A lone tryptophan sits in a helix near the C-terminus of our target, an N-acetyltransferase domain-containing protein from Nocardiaceae. The binder is an antibody Fv, edited here to see what this surface prefers. Every structure and binding verdict below comes from prediction, and nothing was measured.

Target sequence: MSTEVRLNTALERFEIHVDGAIAGYAEYQDTQSERAFVHTEIYPSYEGQGYGRDLLEAALNSTAADKLGALPMCPMVHHFIQTRPEYLVMVPHWARDSLNLPQ

Starting design: VH: EVQLVESGGALVQPGRSLRLSCAASGFTISNNVMHWVRQAPGKGLEWVSGILASLGVTGYADSVKGRFTISRDNAKNSLYLQVNSLRAEDTALYYCVKSFFRSKSPDDTEEDQEYWGQGTLVTVSS VL: DIVMTQFPLSLPVTPGEPASISCRSSQSLEGLNGNNKLDWYLQKPGQSPQLLIYLASNRASGVPDRFSGSGSGTDFTLKISRVEAEDVGVYYCMQSAGPTTFGQGTRLEIK

The predicted pose of the binder on its target:
Amino acid sequence: MSTEVRLNTALERFEIHVDGAIAGYAEYQDTQSERAFVHTEIYPSYEGQGYGRDLLEAALNSTAADKLGALPMCPMVHHFIQTRPEYLVMVPHWARDSLNLPQ
Amino acid sequence: EVQLVESGGALVQPGRSLRLSCAASGFTISNNVMHWVRQAPGKGLEWVSGILASLGVTGYADSVKGRFTISRDNAKNSLYLQVNSLRAEDTALYYCVKSFFRSKSPDDTEEDQEYWGQGTLVTVSS
Amino acid sequence: DIVMTQFPLSLPVTPGEPASISCRSSQSLEGLNGNNKLDWYLQKPGQSPQLLIYLASNRASGVPDRFSGSGSGTDFTLKISRVEAEDVGVYYCMQSAGPTTFGQGTRLEIK
């Protein structure tokens, strides 16, 4: 079993592929300073197998490497970030109250 | 050329309200993060509020939460700050500021530019 | 909140001599990629603030090379190698590692 997360710049999304088939994606919109994650989906047959975590770890690590902050506008990224301090630091402090995230 | 022109500052009594405006040109505010920063006379700088104009995400300093409301009109390329229940400590020059200073991607030059307007003065006095 | 403390608060200098301004934060300003989220601003008399240094050590576009920034973690320094008359004003450090806060300012004046 092989798992790969790819950046699809044309569709503005990160994709997770399992044995060569797309299993889910995380869509984004970039500003000058932040990547806003606006929609994330794991297809039903791939749910509950840790692929969501794999996708979001790779997406957020890639975003940090691009020197961008993160805005978790969709529920899956929001939940993922809430308890992970290593990724919470990517959320600009000015937006945290509006996003219901800890200061 | 990027320009930010603030207006709406006035001399008012405590408890009154004002609407501050910032007209932007040379860029599209809907693609940007915008902020208000204030400076009391003879004092330092204080961040007040910010907004991601495309998605409407807002933030406020604790000193103004519940009293101030940031907003924008993307069609007029303008930023606003509604300042209610004004107190003497809100007396300041209010600056409109474009974007945080950050690069976008590994391929871009790190020549991010931050722009400040000239400010609009709010004076709260009895 | 992260408290930013500047030293000195007042800095009289003779033109042509070096100047140094310190900024200390109550918490580390180091971000995820090792960048320190500290910026330096100059506010000249009667003007809006202008960015001098970003991410602790990078000069903003158009800033003379006599300005340099250094430091990491909690301790940061702005240096001017040879002060000129046009450098008069108030210098602020600003952090964005937490909710944005500014130092109290350092007033640089010509003796």
């Amino acid at each position: 079993m092989s798992t790969e997360v790819r950046l699809n710049t044309a569709l503005e999304r990160f994709e997770i592929h399992v044995d060569g088939a797309i299993a889910g994606y995380a869509e984004y919109q970039d500003t000058q300073s932040e990547r806003a994650f606006v929609h994330t989906e794991i297809y039903p047959s791939y749910e509950g197998q840790g692929y969501g975590r794999d996708l979001l770890e790779a997406a957020l690590n890639s975003t940090a490497a691009d020197k961008l902050g993160a805005l978790p506008m969709c529920p899956m990224v929001h939940h993922f970030i809430q308890t992970r301090p290593e990724y919470l630091v990517m959320v600009p402090h000015w937006a945290r109250d509006s996003l219901n995230l800890p200061q | 050329e990027v320009q930010l022109v603030e207006s709406g500052g006035a001399l008012v009594q405590p408890g009154r309200s004002l609407r501050l405006s910032c007209a932007a040109s040379g860029f599209t505010i809907s693609n940007n993060v915008m902020h208000w920063v204030r400076q009391a006379p003879g004092k330092g700088l204080e961040w007040v509020s910010g907004i991601l104009a495309s998605l409407g995400v807002t933030g406020y300093a604790d000193s103004v939460k519940g009293r101030f409301t940031i907003s924008r009109d993307n069609a007029k390329n303008s930023l606003y700050l509604q300042v209610n229940s004004l107190r003497a400590e809100d007396t300041a020059l209010y600056y409109c500021v474009k974007s945080f200073f950050r690069s976008k991607s590994p391929d871009d030059t790190e020549e991010d530019q931050e722009y400040w307007g000239q400010g609009t003065l709010v004076t709260v006095s009895s | 909140d992260i408290v930013m403390t500047q030293f000195p608060l007042s800095l009289p200098v003779t033109p042509g001599e070096p100047a140094s301004i310190s900024c200390r934060s109550s918490q580390s300003l180091e971000g995820l990629n090792g960048n320190n989220k500290l910026d330096w601003y100059l506010q000249k008399p009667g003007q809006s603030p202008q960015l001098l240094i970003y991410l602790a050590s990078n000069r903003a576009s158009g800033v003379p090379d006599r300005f340099s920034g250094s430091g990491s973690g909690t301790d940061f320094t702005l240096k001017i190698s040879r002060v000129e008359a046009e450098d008069v004003g108030v210098y602020y450090c600003m952090q964005s590692a937490g909710p944005t806060t500014f130092g109290q300012g350092t007033r640089l004046e010509i003796k």

Numbering runs sequentially along each chain. Binder residues are marked heavy or light; all others are the target's. Each variant is compared with the working design, the best so far. That is initially the starting Fv, which the model cannot place reliably on the target.

## Heavy Gly59

Problem: What does heavy p.Gly59Tyr do in CDR-H2?

Solution: It is expected to hurt. A large ring replaces a flexible glycine, but neither version docks convincingly, so contacts cannot tell us why.

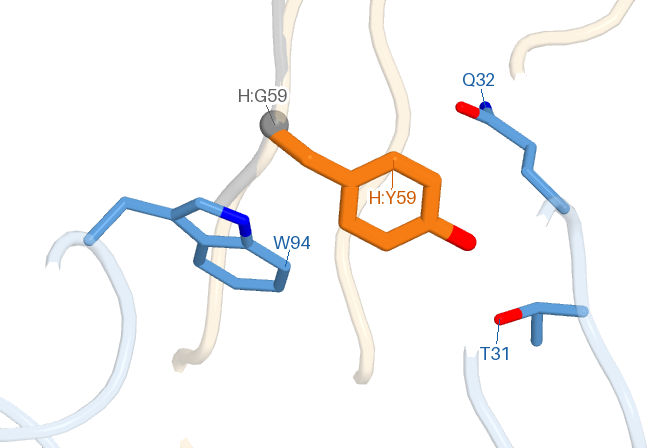
Heavy p.Gly59Tyr near target Thr31, Gln32 and Trp94, with the old binder overlaid on the new pose (old side chain gray, new orange, target blue). Here and below, any dashes link polar atoms that lie close in one sampled model; the text follows the consensus of the predictions, so the two can differ.

## Heavy Arg102

Problem: How does heavy p.Arg102Asn fare in CDR-H3?

Solution: Predicted affinity falls. The swap shortens the side chain and removes a positive charge; without a dependable pose, the cause stays open.

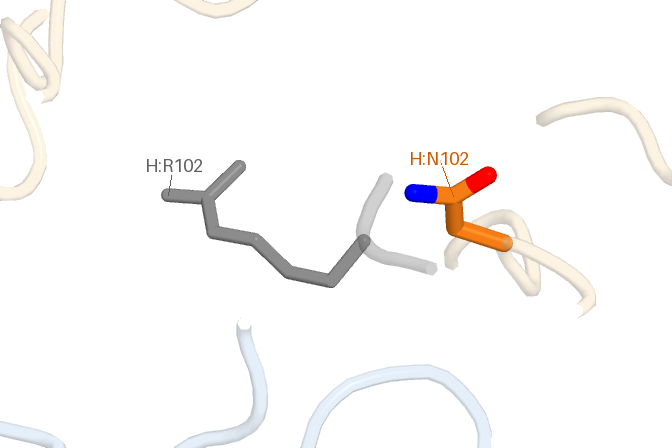
Heavy p.Arg102Asn, with the old binder overlaid on the new pose and no target residue in range.

## Light Lys37

Problem: What about light p.Lys37Arg, in CDR-L1?

Solution: The swap is computed to be unfavorable. It keeps the charge on a broader, flatter group, and the placement remains too uncertain to explain the loss.

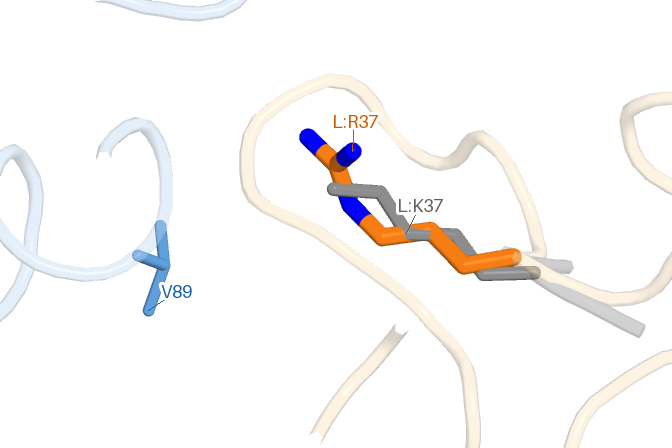
Light p.Lys37Arg beside target Val89.

## Heavy Arg102 again

Problem: How does CDR-H3 respond to heavy p.Arg102Tyr?

Solution: This variant is expected to be a weaker binder. Both neutral replacements trail arginine, so its charge or reach may matter, though no reliable pose supports that guess.

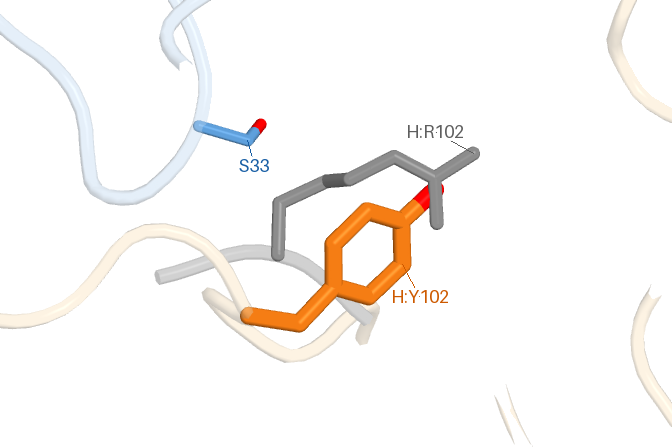
Heavy p.Arg102Tyr beside target Ser33.

## Heavy Asn31

Problem: What follows from heavy p.Asn31Thr in CDR-H1?

Solution: Predicted affinity stays about level. One small polar residue replaces another, docking remains unresolved, and the working design keeps asparagine.

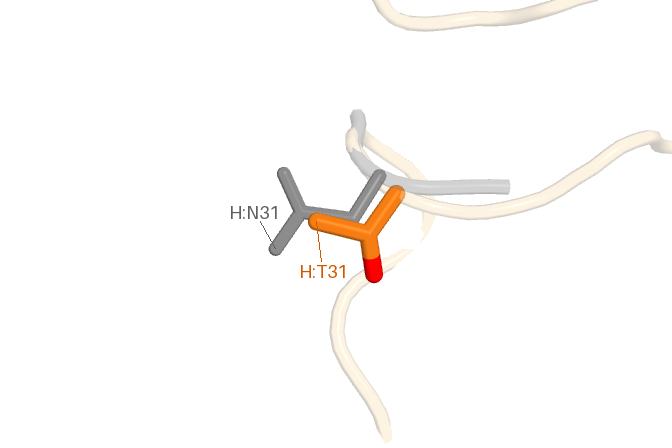
Heavy p.Asn31Thr, with no target residue in range.

## Heavy Pro106

Problem: Does heavy p.Pro106Val matter in CDR-H3?

Solution: The modelled outcome is essentially unchanged. Removing proline's ring should free the backbone, but no clear pose emerges. The starting Fv remains the working design.

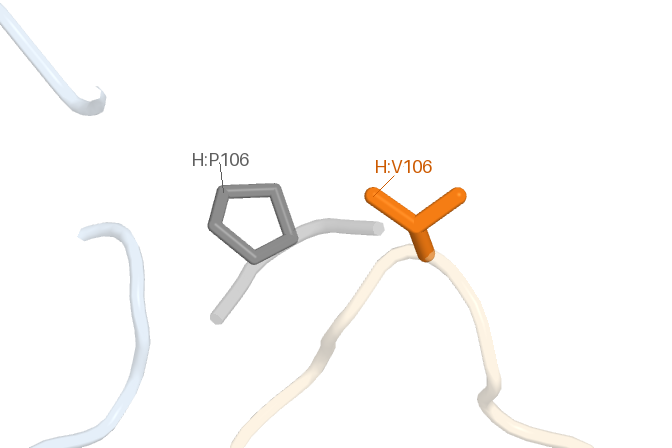
Heavy p.Pro106Val, with the old binder overlaid on the new pose and no target residue in range.

## Heavy Phe101

Problem: What does heavy p.Phe101Pro do in that same loop?

Solution: The modelled interface improves. A credible pose appears, with heavy Pro101 resting against Gln32 in a target loop. Proline restricts the backbone and may favor a CDR-H3 shape that fits there. This variant becomes the working design.

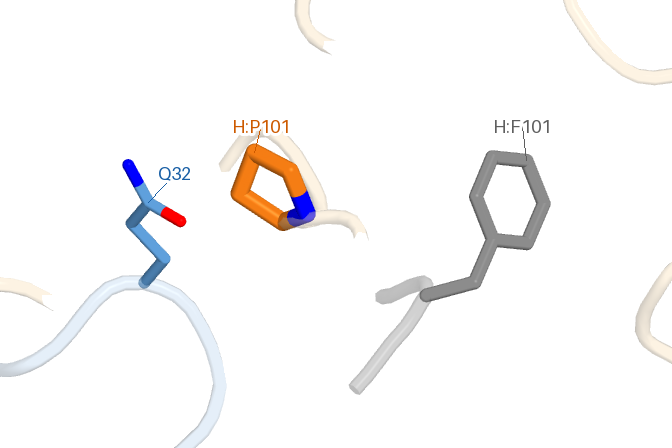
Heavy p.Phe101Pro beside target Gln32, with the old binder overlaid on the new pose.

## Light Ala97

Problem: How does light p.Ala97Val fare in CDR-L3?

Solution: Predicted affinity falls. The alanine's backbone hydrogen-bonds to target His93, whereas with valine the whole pose becomes uncertain. Branching so close to the backbone may disturb the loop, so alanine stays.

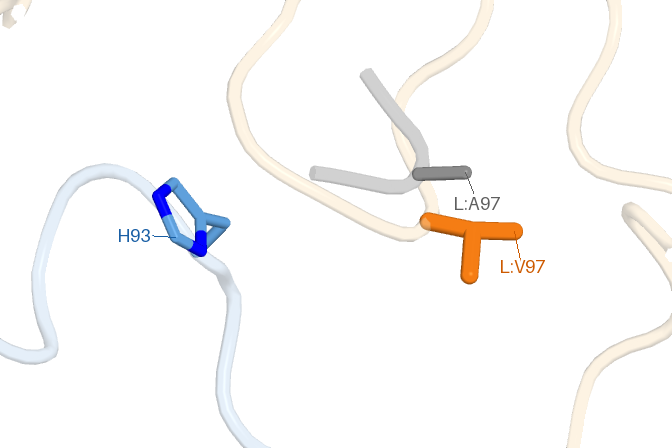
Light p.Ala97Val beside target His93.

## Heavy Lys104

Problem: What happens with heavy p.Lys104Pro in CDR-H3?

Solution: It is expected to hurt. The lysine has no consistent target contact, yet replacing it leaves the docking unreliable. Its role may be indirect, through loop shape or charge.

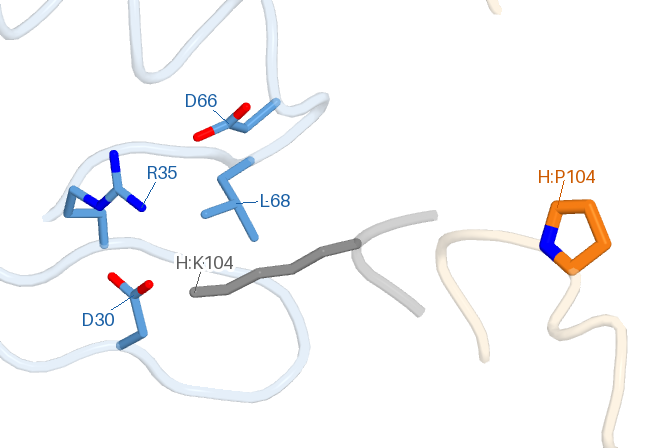
Heavy p.Lys104Pro near target Asp30, Arg35, Asp66 and Leu68, with the variant overlaid on the earlier pose.

## Heavy Lys104 again

Problem: And heavy p.Lys104Ile?

Solution: This too is computed to be unfavorable, and the pose again loses definition. Proline's rigidity therefore cannot explain both results. Each swap removes a flexible, positive side chain near target Asp30 and Asp66, which may be the shared cost. Lysine stays.

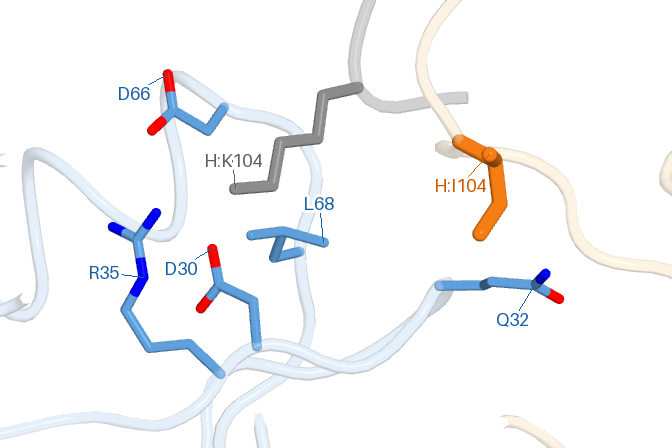
Heavy p.Lys104Ile near target Asp30, Gln32, Arg35, Asp66 and Leu68, with the variant overlaid on the earlier pose.

## Heavy Leu55

Problem: What does heavy p.Leu55Phe do in CDR-H2?

Solution: Predicted affinity rises. Leucine only grazes target Gln29, Ala36 and Met73, while phenylalanine settles against all three and Thr31. The broad ring appears to cover this patch of strand and loop more fully. The swap is kept, although the backbone hydrogen bond from light Ala97 to His93 disappears.

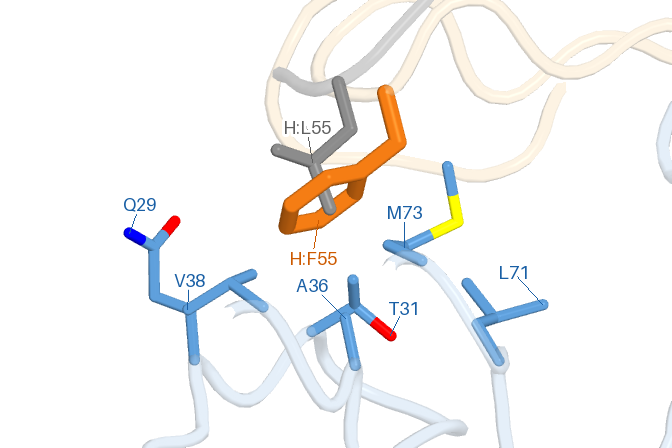
Heavy p.Leu55Phe among target Gln29, Thr31, Ala36, Val38, Leu71 and Met73.

## Heavy Val57

Problem: Nearby in CDR-H2, what is the effect of heavy p.Val57Ile?

Solution: The swap is expected to help. Valine already lies against Trp94, the target's lone tryptophan, and Ala95. Isoleucine keeps both and, with one more carbon, reaches Leu71 and Leu99. Filling this hydrophobic patch seems to outweigh a lost backbone hydrogen bond from heavy Thr58 to Ser98. Isoleucine joins the working design.

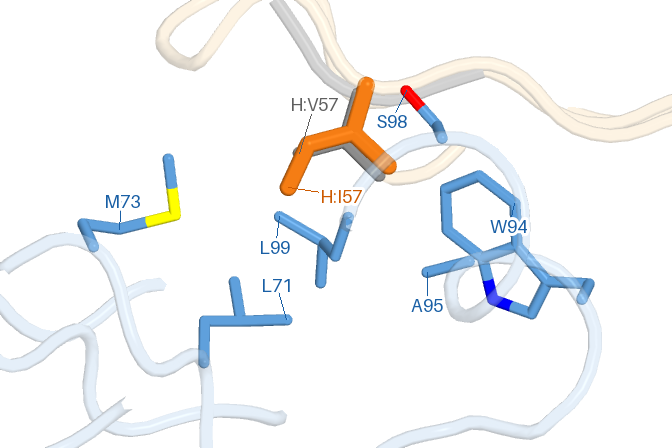
Heavy p.Val57Ile among target Leu71, Met73, Trp94, Ala95, Ser98 and Leu99.

## Heavy Gly50 and Thr58, light Asn33

Problem: How do heavy p.Gly50Phe and p.Thr58Ile in CDR-H2 combine with light p.Asn33Val in CDR-L1?

Solution: Predicted affinity falls sharply, and no trustworthy pose survives. The originals make only glancing contacts: heavy Gly50 with Trp94, heavy Thr58 with Trp94 and Ser98, and light Asn33 with Asn61, Ala64 and Ala65. A ring in place of glycine could crowd the tryptophan, but no single swap can be blamed. All three are dropped.

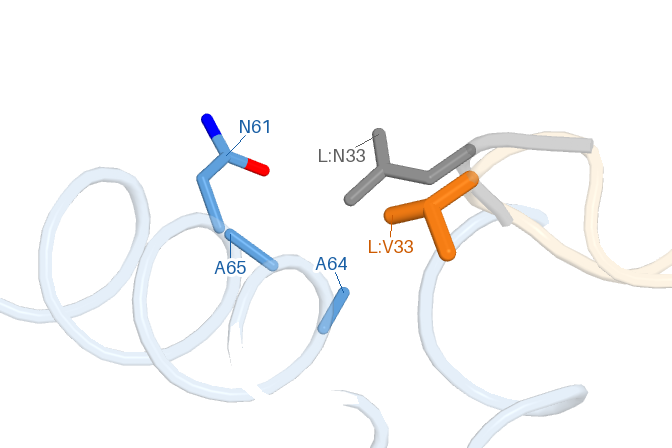
Light p.Asn33Val near target Asn61, Ala64 and Ala65, with the variant overlaid on the earlier pose.

## Heavy Ser103, light Leu32 and Ala97

Problem: What comes of heavy p.Ser103Arg (CDR-H3) together with light p.Leu32Pro (CDR-L1) and p.Ala97Tyr (CDR-L3)?

Solution: The modelled interface improves, and all three carry forward. Heavy Arg103 keeps serine's contact with Leu68, adding a salt bridge to Asp30 and a backbone-to-backbone hydrogen bond with Gln32. Light Pro32 keeps leucine's contact with Met90 but trades Ala64 and Tyr87 for Val89. Light Tyr97 also leans on Val89, where alanine only brushed His93 and Arg96, so bulk alone probably does not explain valine's earlier result there.

Elsewhere, heavy Arg102 gains a backbone hydrogen bond with Gln32 and contact with Ser33, and heavy Thr58 regains its bond to Ser98. Heavy Leu52 leaves Trp94, and heavy Asp112 loses a hydrogen bond to Gln32. The credit belongs to the set.

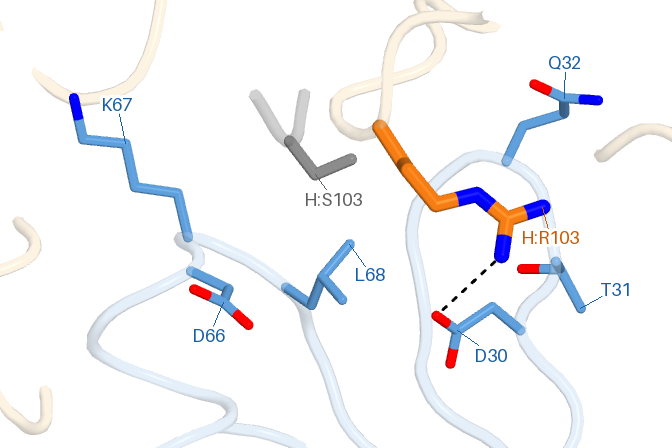
Heavy p.Ser103Arg among target Asp30, Thr31, Gln32, Asp66, Lys67 and Leu68.

## Heavy Arg103

Problem: What does heavy p.Arg103Thr do on its own?

Solution: The modelled interface deteriorates badly. Threonine touches Lys67 and hydrogen-bonds to its backbone, but arginine's links to Asp30, Gln32 and Leu68 vanish. So do backbone hydrogen bonds from heavy Thr58, Phe100 and Arg102. New packing by heavy Leu52 on Trp94 and heavy Pro101 on Ser33 does not compensate. The long, positive side chain appears to anchor CDR-H3, and it stays.

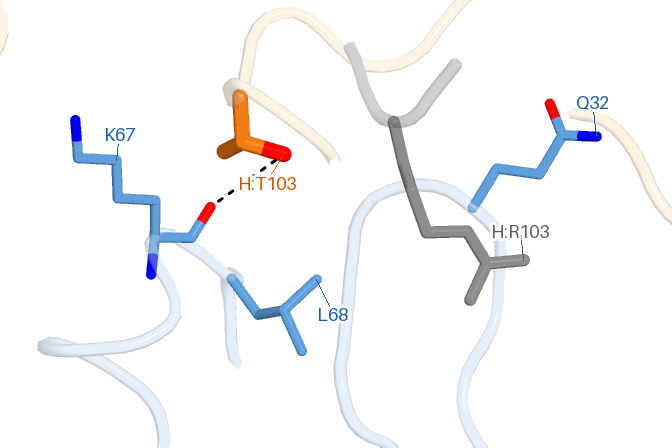
Heavy p.Arg103Thr near target Gln32, Lys67 and Leu68, with the old binder overlaid on the new pose.

## Light Thr100

Problem: How does light p.Thr100Ile fare in CDR-L3?

Solution: The variant is expected to be a weaker binder. Neither residue consistently touches the target, but light Asn33 loses contact with Ala65. Any effect is probably indirect, and threonine remains.

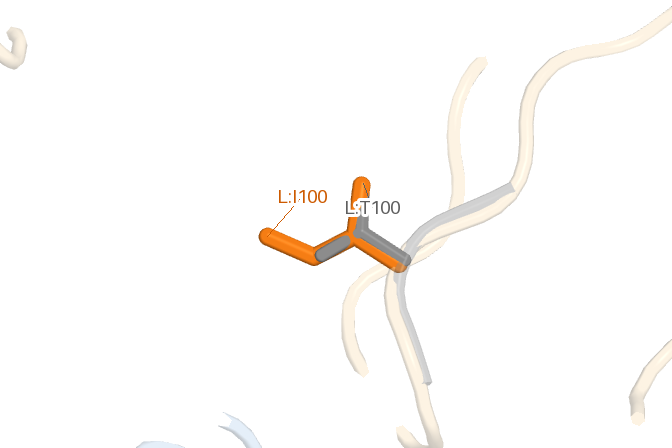
Light p.Thr100Ile, with no target residue in range.

## Light Gly31

Problem: What does light p.Gly31Ile do in CDR-L1?

Solution: It is computed to be unfavorable. Isoleucine packs against Val89, which glycine only skims, but its neighbors pay. Light Pro32 loses Met90, light Asn33 loses Ala65, and light Asn35 loses its hydrogen bond to the Ala64 backbone. Glycine may let the loop lie along the target, and it is retained.

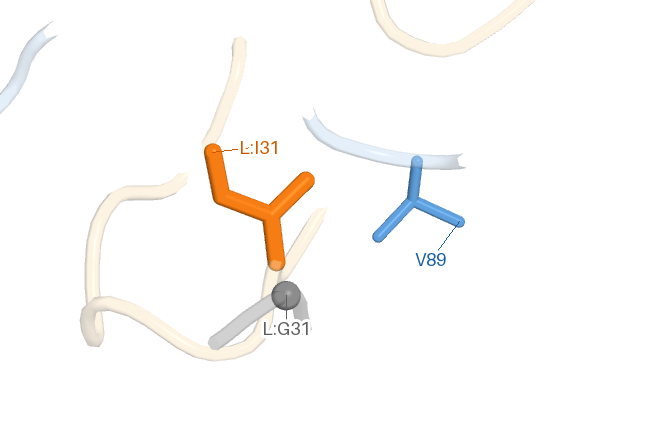
Light p.Gly31Ile beside target Val89.

## Heavy Val33 and Pro101, light Asn33

Problem: What happens with heavy p.Val33Thr (CDR-H1), heavy p.Pro101Tyr (CDR-H3) and light p.Asn33Ala (CDR-L1) together?

Solution: Predicted affinity rises, and the trio is kept. Threonine has valine's shape plus a hydroxyl: heavy Thr33 stays against Trp94 while hydrogen-bonding to Gln32 through both side chain and backbone. Heavy Tyr101 extends proline's Gln32 contact to Thr31, so proline is not essential in this context. Light Ala33 keeps Ala64 but gives up Ala65.

Heavy Ser99 also meets Gln32, while heavy Phe100 loses a backbone hydrogen bond to Ser33. Closer engagement of Gln32 may explain the gain, though no swap is isolated.

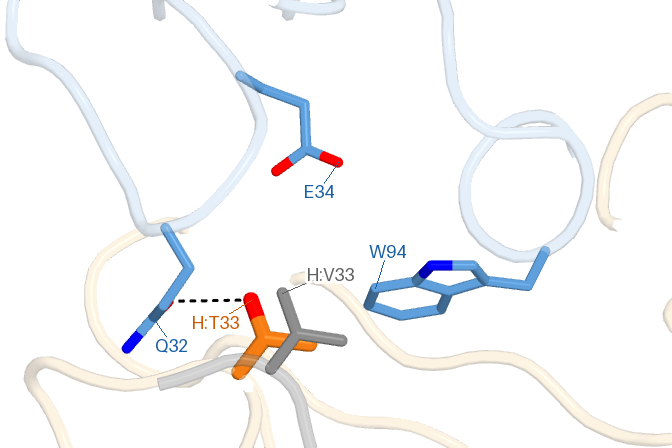
Heavy p.Val33Thr beside target Gln32, Glu34 and Trp94.

## What this target wants

That variant is the overall best. It has a confidently modelled interface and is expected to be a much stronger binder than the start.

Final design: VH: EVQLVESGGALVQPGRSLRLSCAASGFTISNNTMHWVRQAPGKGLEWVSGILASFGITGYADSVKGRFTISRDNAKNSLYLQVNSLRAEDTALYYCVKSFYRRKSPDDTEEDQEYWGQGTLVTVSS VL: DIVMTQFPLSLPVTPGEPASISCRSSQSLEGPAGNNKLDWYLQKPGQSPQLLIYLASNRASGVPDRFSGSGSGTDFTLKISRVEAEDVGVYYCMQSYGPTTFGQGTRLEIK

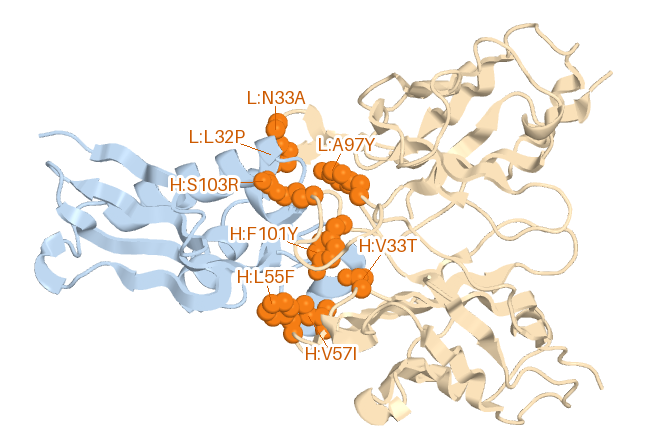
The final complex, with the target pale blue, the binder pale orange and side chains that differ from the start as orange spheres.

The predictions favor hydrophobic side chains fitted closely to the target. Heavy Phe55 lays an aromatic ring over the patch around Ala36 and Met73, and heavy Ile57 reaches between Leu71, Trp94 and Leu99; each is expected to help on its own. Heavy Thr33, His35 and framework Trp47 also surround Trp94.

At Gln32, the models favor hydrogen-bond partners, supplied by heavy Asn32, Thr33 and the Arg102 backbone, with heavy Tyr101 packed alongside. Heavy position 103 does best with a long, positive side chain. In the final model its arginine pairs with Asp66 rather than Asp30, despite lying near the like-charged Arg35.

On the light chain, the favored design puts nonpolar surface from light Pro32 and Tyr97 against Val89, while light Asn35 and Lys37 hydrogen-bond to the target backbone.

The predictions argue against the neutral replacements tried at heavy 102, 103 and 104, and against beta-branched hydrophobic residues at light 31, 97 and 100. They also discourage adding bulk wherever a contact looks loose: a larger side chain can gain one contact while costing its neighbors several.